The starting design was an antibody Fv modelled against a bacterial clan AA aspartic protease.

Target: MGRVITKALIRNFADVVRADDGSIGPDEIRQVEVEALVDTGATSLVLPKDIVDRLGLKQLRTMTVVYADERRETLPVAGVAVVRIGNRETECDCIVAKAGAQSLIGQIVLEGLDLSVDCKEGVLKPRPDSVDLPLMELR

Starting design: VH: EVQLVESGGGVVQPGRSLRLSCAASEFTFSNRQMHWVRQAPGKGLEWVALIRYKTGAKYYADSVKGRFTISRDNSKNTLYLQMNSLRAEDTAVYYCARMNLFYSSRRRYKDVWGQGTTVTVSS VL: EIVMTQSPAFMSATPGDKVNISCKASQDVIQYVNWYQQKPGEAAIFIIQEAAFLGPGISPRFSGSGYGTDFTLTINNIESEDAAYYFCLQFKQYPYTFGGGTKVEIK

The predicted pose of the binder on its target:
Amino acid sequence: MGRVITKALIRNFADVVRADDGSIGPDEIRQVEVEALVDTGATSLVLPKDIVDRLGLKQLRTMTVVYADERRETLPVAGVAVVRIGNRETECDCIVAKAGAQSLIGQIVLEGLDLSVDCKEGVLKPRPDSVDLPLMELR
Amino acid sequence: EVQLVESGGGVVQPGRSLRLSCAASEFTFSNRQMHWVRQAPGKGLEWVALIRYKTGAKYYADSVKGRFTISRDNSKNTLYLQMNSLRAEDTAVYYCARMNLFYSSRRRYKDVWGQGTTVTVSS
Amino acid sequence: EIVMTQSPAFMSATPGDKVNISCKASQDVIQYVNWYQQKPGEAAIFIIQEAAFLGPGISPRFSGSGYGTDFTLTINNIESEDAAYYFCLQFKQYPYTFGGGTKVEIK
């Protein structure tokens, strides 16, 4: 698969909820734009520790990652993050990599965004039956 | 249906005061941030003030700060704007609004604005 | 305060046109710009949230883009019902400020 790099806005979900209900102002939402490698061989969102700390994401658990060379590593999982690409967003937990590491967008994140990889063009595109329809309006 | 209804507008002389009211119905008023927005005749929109629900924090446009006070009475589902030391440039239609500023894929609320109440400040 | 400068102040369009309305902030507002439509005799409604997200029930002919200081509202395949005033609003910091507005007429 060709390498696809995209800009993504990552936000602290708890901050977004509190801003939406008027508990905090817009300047209090912790968020950062990253350049992330789209890696459909990865499952989850992966963020470096320095980004996770800037976002104020909380460690929720740990997991053991097994690499292709069979090396094992135990990494924190933090959340909840909002991942926004263009006019699409989803919420997910992230694996915390070492500071300065490459941010990765895995398959679960792409599915939550309803995006797919166009390997020929090297970009992300809407899935073929994707719709940007509003959810049921709440009153 | 969700409604906001403003009242209390009128014609007053410069230097006088008015109190606007905004009655809310068909939503949980006590957990919503509320705004006042005005529009002078033939002019664009101007944000005036907001009040947060949880902290009660209040914020104002520079043009009205020190003269206007936003407040709410959750037991009456009513938003208020106390307008003191009125000036000719405060002449406008005043809207109360429940504004949804942030995008949410889960909660797709529309804004709710009242029909407005007219304040005319002239000698 | 942050000044939001809209251009053009007025435009006339023909049905089927693609039109762009610009909004420039005097300082960085990141993605905190919403676009509003106000038809004659009506209250305003938002059509775009946070620079890029289409409002509920809003035609997909509308789209928004921008980050930081430069923002654009685009109307594709404009229709007679789109005749209105359009306003951007920044909500990055208090006081919140609207742009001066753009009047769009359809021939």
């Amino acid at each position: 698969m060709g390498r696809v790099i995209t800009k993504a806005l990552i936000r602290n979900f708890a901050d977004v909820v509190r801003a939406d209900d008027g508990s905090i102002g817009p300047d209090e939402i912790r968020q950062v734009e990253v350049e992330a490698l789209v890696d459909t061989g990865a499952t989850s969102l992966v963020l470096p520790k320095d980004i996770v700390d800037r976002l104020g994401l909380k460690q929720l658990r740990t997991m053991t990652v097994v690499y292709a060379d069979e090396r094992r590593e135990t990494l924190p999982v933090a959340g909840v993050a909002v991942v926004r690409i263009g006019n699409r967003e989803t919420e997910c937990d992230c694996i915390v990599a070492k500071a300065g590491a490459q941010s990765l967008i895995g398959q679960i994140v792409l599915e939550g965004l309803d995006l797919s990889v166009d390997c020929k063009e090297g970009v992300l595109k809407p899935r073929p039956d994707s719709v940007d329809l509003p959810l049921m309006e709440l009153r | 249906e969700v409604q906001l209804v403003e009242s209390g507008g009128g014609v007053v002389q410069p230097g006088r005061s008015l109190r606007l009211s905004c009655a809310a119905s068909e939503f949980t008023f006590s957990n919503r941030q509320m705004h006042w927005v005005r529009q002078a005749p033939g002019k664009g929109l101007e944000w005036v003030a907001l009040i947060r629900y949880k902290t009660g924090a209040k914020y104002y446009a520079d043009s009205v700060k020190g003269r206007f006070t936003i407040s709410r009475d959750n037991s009456k589902n009513t938003l208020y704007l106390q307008m003191n030391s009125l000036r000719a440039e405060d002449t406008a239609v005043y809207y109360c609004a429940r504004m949804n500023l942030f995008y949410s894929s889960r909660r797709r609320y529309k804004d709710v604005w009242g029909q407005g109440t007219t304040v005319t400040v002239s000698s | 305060e942050i000044v939001m400068t809209q251009s053009p102040a007025f435009m006339s369009a023909t049905p089927g046109d693609k039109v762009n309305i610009s909004c420039k902030a005097s300082q960085d507002v990141i993605q905190y710009v919403n676009w509003y439509q106000q038809k004659p005799g009506e209250a305003a409604i938002f059509i775009i949230q946070e620079a890029a997200f289409l409002g509920p029930g809003i035609s997909p002919r509308f789209s928004g883009s921008g980050y930081g200081t430069d923002f654009t509202l685009t109307i594709n395949n404009i229709e007679s019902e789109d005749a209105a005033y359009y306003f951007c609003l920044q909500f990055k910091q208090y006081p919140y400020t609207f742009g001066g507005g753009t009047k769009v007429e359809i021939k």

Numbering runs sequentially along each chain, and residues without a VH or VL label belong to the target. VH CDR-H1 and CDR-H2 sat against the Asp21 to Glu28 stretch, while CDR-H3 reached Ala19, Asp20, Pro26, Ile29 and the C-terminal tail. VL covered strand residues Arg11, Gln31 and Arg84. All structures and binding effects here were computed, and none has been tested experimentally.

## Design 1: VH R52K

VH Arg52 in CDR-H2 lay against Gly22 and Ile24, hydrogen-bonded to the Ser23 backbone and formed a salt bridge with Glu28. Lysine brought a large predicted loss, with no reliable pose. Charge alone was apparently insufficient, perhaps because arginine's broad guanidinium can serve several partners at once.

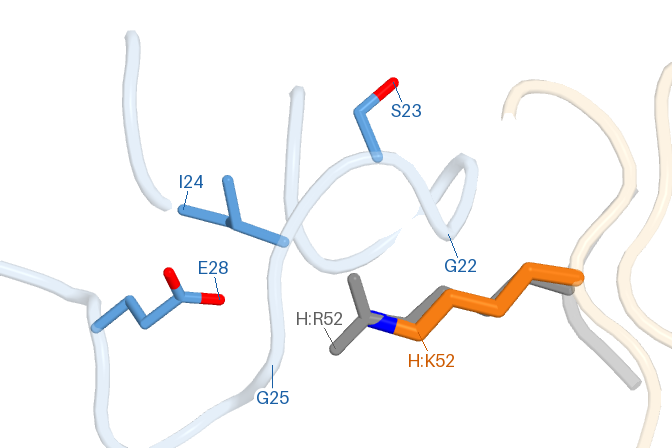
VH R52K beside Gly22, Ser23, Ile24 and Glu28, with the old side chain gray, the new one orange and target residues blue. The close-ups each come from a single predicted structure, whose polar contacts are dashed; only those that persist from model to model count as bonds in the text.

## Design 2: VH D111E

VH Asp111 in CDR-H3 had no stable target contact. With glutamate, computed binding went up, making this the running best. The longer side chain also stayed off the target, but VH Ser105 and VH Arg106 reached Glu91, and VL Phe53 reached Glu89. The change may have adjusted how the loop sat.

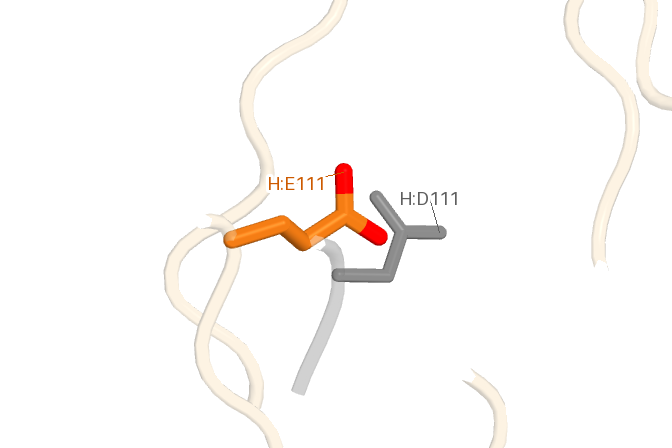
VH D111E, with no target residue close enough to draw.

## Design 3: VL Y94G

VL Tyr94 in CDR-L3 only grazed Gly25 and Pro26. Glycine gave a predicted loss and made no contact. VH Lys54 gained a salt bridge to Asp21, but VH Arg52 lost its bridge to Glu28 and neighbouring contacts went too, suggesting that the ring helped support the VH side of the site.

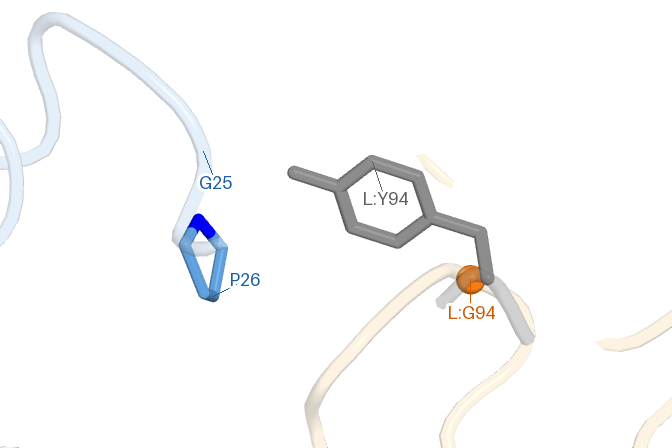
VL Y94G near Gly25 and Pro26.

## Design 4: VL F53N

VL Phe53 in CDR-L2 rested on Arg84, Asn87, Arg88 and Glu89. Computed binding fell sharply with asparagine, and no dependable pose emerged. A small amide probably could not replace a flat ring spread across these side chains.

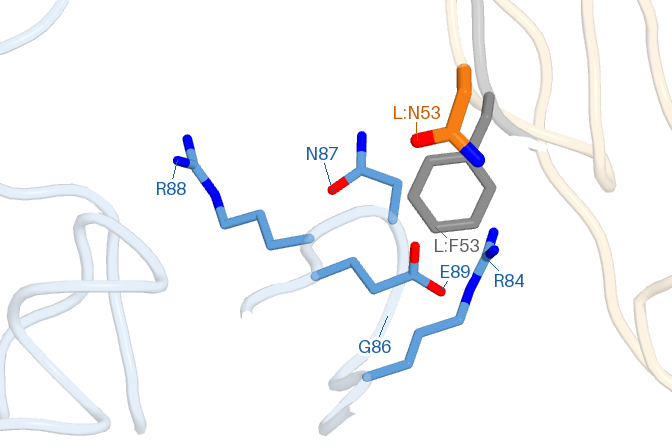
VL F53N beside Arg84, Asn87, Arg88 and Glu89.

## Design 5: VH Y103T

VH Tyr103 in CDR-H3 packed against Glu89. The change to threonine lowered computed binding, even though it made hydrogen bonds to Arg84 and Glu89. Exposed hydrogen bonds compete with water and may not have repaid the lost aromatic surface.

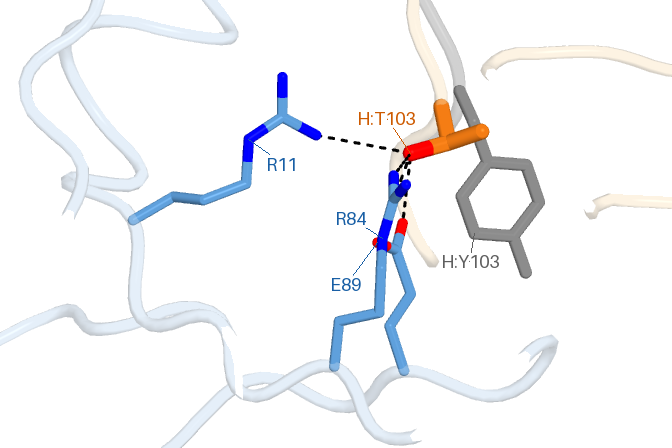
VH Y103T with Arg11, Arg84 and Glu89.

## Design 6: VH N100T and S104L

In CDR-H3, VH Asn100 brushed Asp20, and VH Ser104 had no lasting contact. Together, threonine and leucine produced a predicted gain and became the running best. VH Thr100 still only brushed Asp20, while VH Leu104 settled against helix residues Val16 and Asp20. VH Arg32 gained a salt bridge to Asp20, though some hydrogen bonds elsewhere disappeared. Added nonpolar packing is a plausible reason, but this design could not separate the two changes.

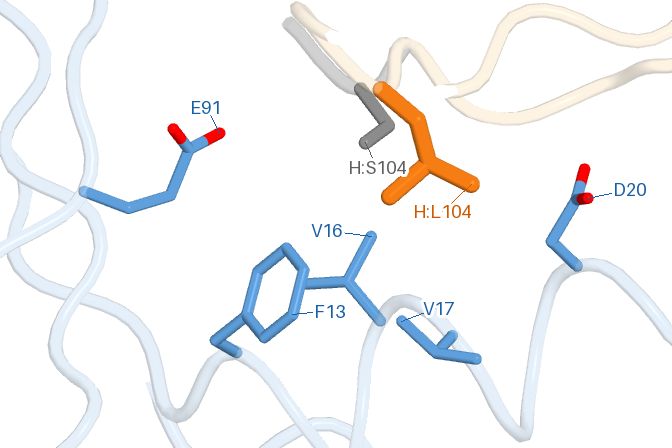
VH S104L near Phe13, Val16, Val17 and Asp20.

## Design 7: VH F102P and R108K

Also in CDR-H3, VH Phe102 covered Ala19, Asp20, Pro26 and Ile29, and VH Arg108 shared a backbone hydrogen bond with Leu138. The result of both changes was a large predicted loss. Proline kept only Ala19, and lysine held nothing. Uncovering this largely nonpolar patch probably hurt, although neither change was tried alone.

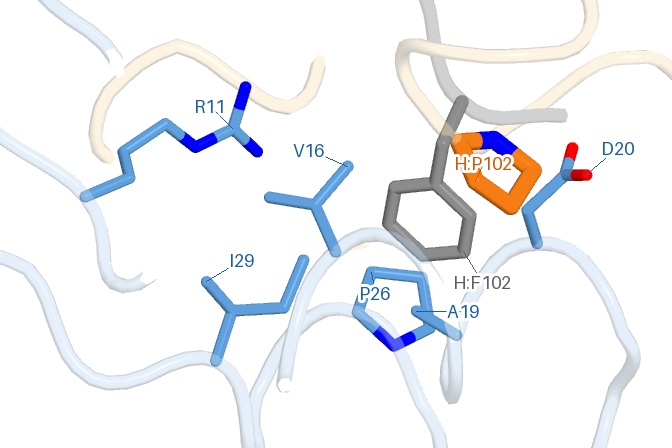
VH F102P among Ala19, Asp20, Pro26 and Ile29.

## Design 8: VH R98G and R107K

VH Arg98, at the base of CDR-H3, lightly touched Arg139, while VH Arg107 leaned on Leu138. Computed binding dropped steeply for the pair. Neither replacement held the target, and salt bridges from VH Glu26 to Arg139 and VH Arg32 to Asp20 vanished. Glycine may have loosened the loop, or lysine may have been a poor substitute for arginine.

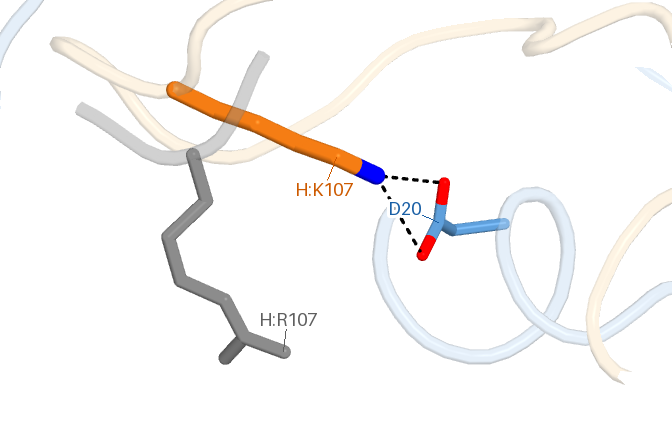
VH R107K near Asp20, with the old binder laid onto the new pose.

## Design 9: VL I30Y and Y32F

In CDR-L1, VL Ile30 skimmed the target's Gln31, and VL Tyr32 hydrogen-bonded to Arg11 and Gln31 while resting on Pro26. With both changed, computed binding went down. VL Tyr30 remained marginal, and VL Phe32 packed against Pro26, Ile29 and Gln31 without either hydrogen bond. The missing hydroxyl is a likely cause, though the other change may have contributed.

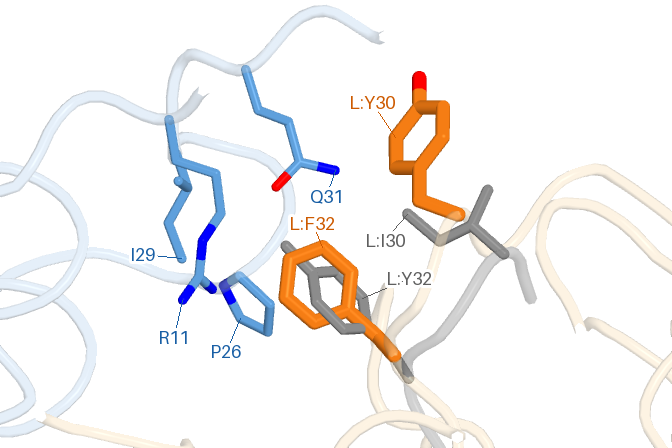
VL I30Y and Y32F with the target's Arg11, Pro26, Ile29 and Gln31.

## Design 10: VH F29I

VH Phe29 in CDR-H1 made no regular contact with the target. Isoleucine delivered a predicted gain and was carried forward in the running best. It made no contact either, and the VH Arg32 bridge to Asp20 and contacts with Arg139 were lost, so the contacts do not explain the gain.

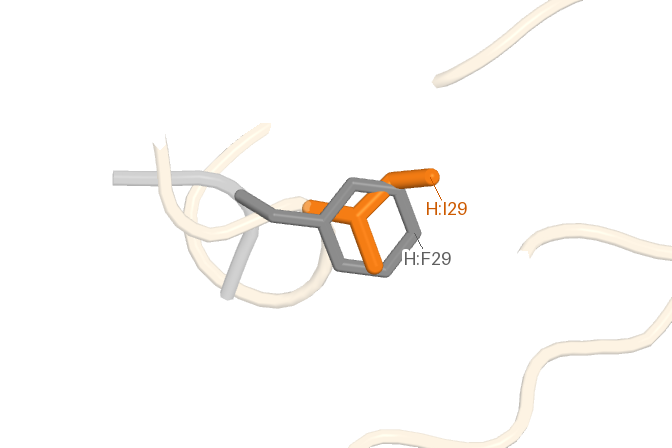
VH F29I, with no target residue within drawing range.

## Design 11: VH N31K

VH Asn31 in CDR-H1 sat at the fringe of Asp21. Computed binding held about level with lysine, and the change was not kept. Lysine was just as peripheral, forming no salt bridge despite the nearby acid.

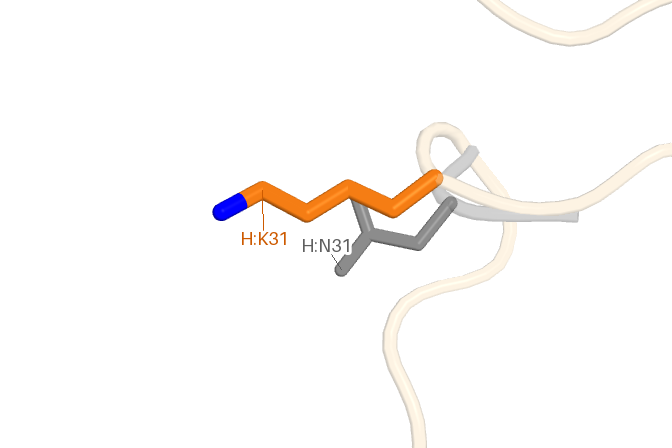
VH N31K, with no target residue near enough to show.

## Design 12: VL Q93S

VL Gln93 in CDR-L3 lacked a steady contact. Serine made little predicted difference, so the running best stood. It also stayed off the target, and a new salt bridge from VH Arg106 to Glu91 brought no evident benefit.

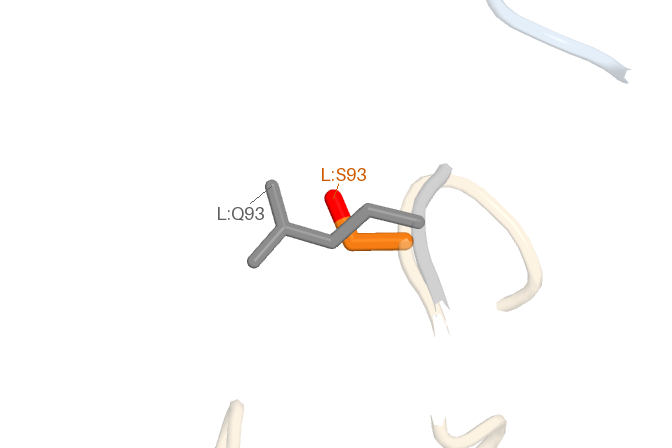
VL Q93S, with no target residue close enough to appear.

## Design 13: VH Y109G

VH Tyr109 in CDR-H3 had only a glancing contact with Asp20. Removing the side chain left computed binding essentially unchanged, and the running best stayed. Glycine touched nothing, suggesting that the ring had contributed little.

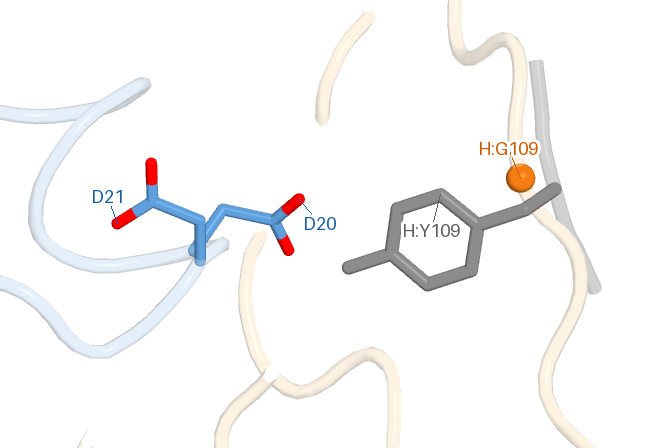
VH Y109G near Asp20 and Asp21.

## Design 14: VH N31K and VL Q93S

This design combined changes at VH Asn31, on the edge of Asp21, and VL Gln93, off the target. There was no clear predicted gain or loss, and the pair was not kept. Lysine again only grazed Asp21, and serine stayed clear.

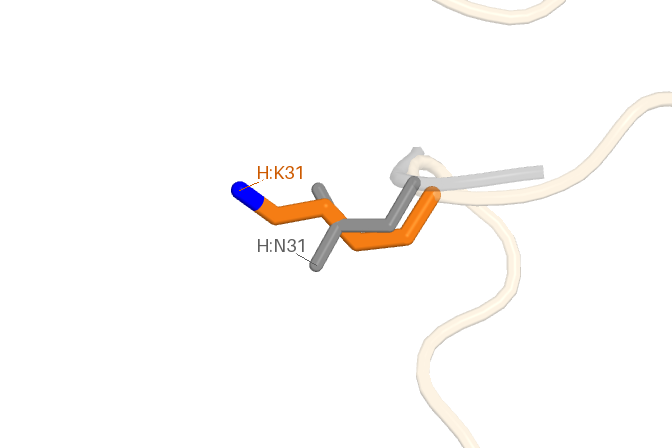
VH N31K in the combined design, with no target residue in drawing range.

## Design 15: VH L104A

VH Leu104 lay against Val16 and Asp20. Trimming it to alanine caused a predicted loss. Alanine left the helix and only brushed Glu89, while VH Phe102 lost Asp20. This single change supports a role for leucine's bulk in design 6, although it says nothing about VH Thr100.

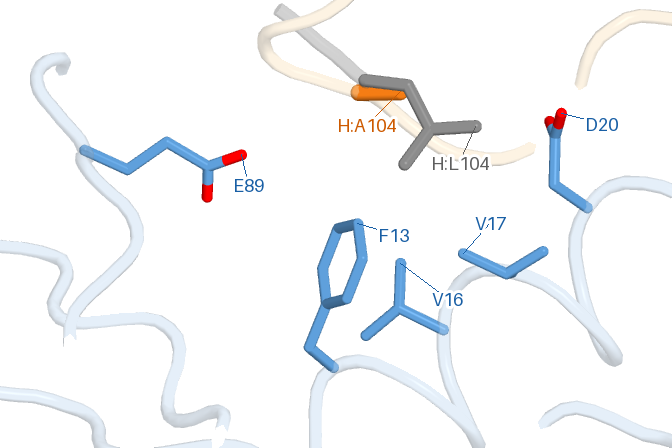
VH L104A with Val16, Asp20 and Glu89.

## Design 16: VL F91M

VL Phe91 in CDR-L3 made slight contact with Pro26. With methionine, computed binding went down heavily, and no credible pose was found. So light a contact hardly explains that, but the rigid ring may have braced the surrounding loops.

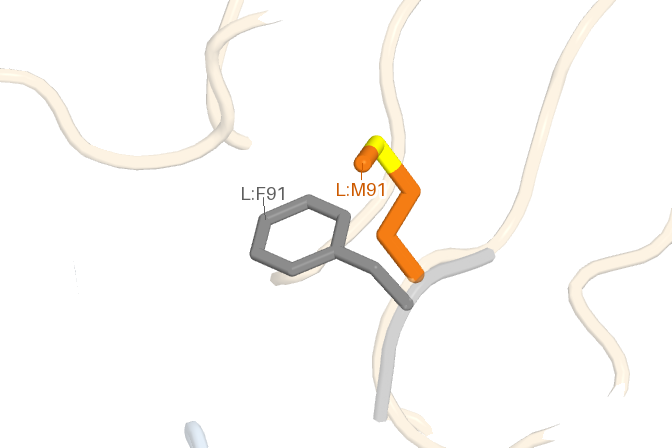
VL F91M, with no target residue drawn.

## What the predictions favor

The best overall was design 10, carrying VH F29I, N100T, S104L and D111E, with a large predicted gain over the start and a confidently modelled interface.

Final design: VH: EVQLVESGGGVVQPGRSLRLSCAASEFTISNRQMHWVRQAPGKGLEWVALIRYKTGAKYYADSVKGRFTISRDNSKNTLYLQMNSLRAEDTAVYYCARMTLFYLSRRRYKEVWGQGTTVTVSS VL: EIVMTQSPAFMSATPGDKVNISCKASQDVIQYVNWYQQKPGEAAIFIIQEAAFLGPGISPRFSGSGYGTDFTLTINNIESEDAAYYFCLQFKQYPYTFGGGTKVEIK

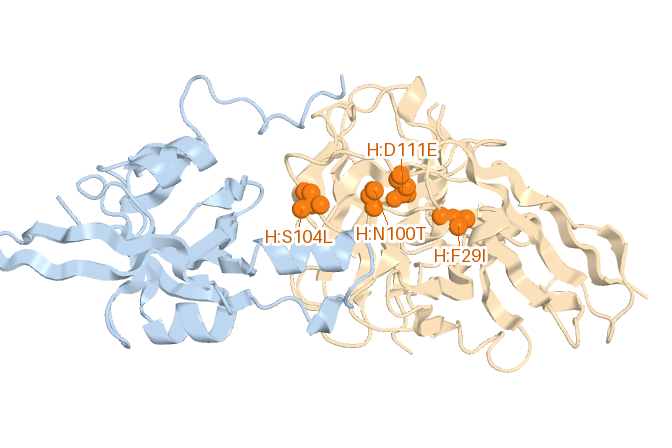
The final complex, with the target pale blue, the binder pale orange and changed side chains as orange spheres.

The predictions favor arginine at VH 52 for the Gly22 to Glu28 stretch, and bulky nonpolar residues against the helical face: leucine at VH 104 on Val16 and, with less direct evidence, phenylalanine at VH 102 on Ala19 and Pro26. Around Arg84 to Glu89 they favor aromatic rings at VL 53 and VH 103. VL Glu50 paired with Arg11 and Arg84 but was never varied, and the hydroxyl of VL Tyr32 probably suits Arg11 and Gln31.

The models argue against trading those rings for small polar residues or treating lysine as equivalent to arginine. Light contact was no guarantee of tolerance: VL Phe91 and VL Tyr94 were worth keeping, whereas VH 31, VH 109 and VL 93 accepted the changes tried. Isoleucine at VH 29 and glutamate at VH 111 were favored without touching the target, presumably through indirect effects.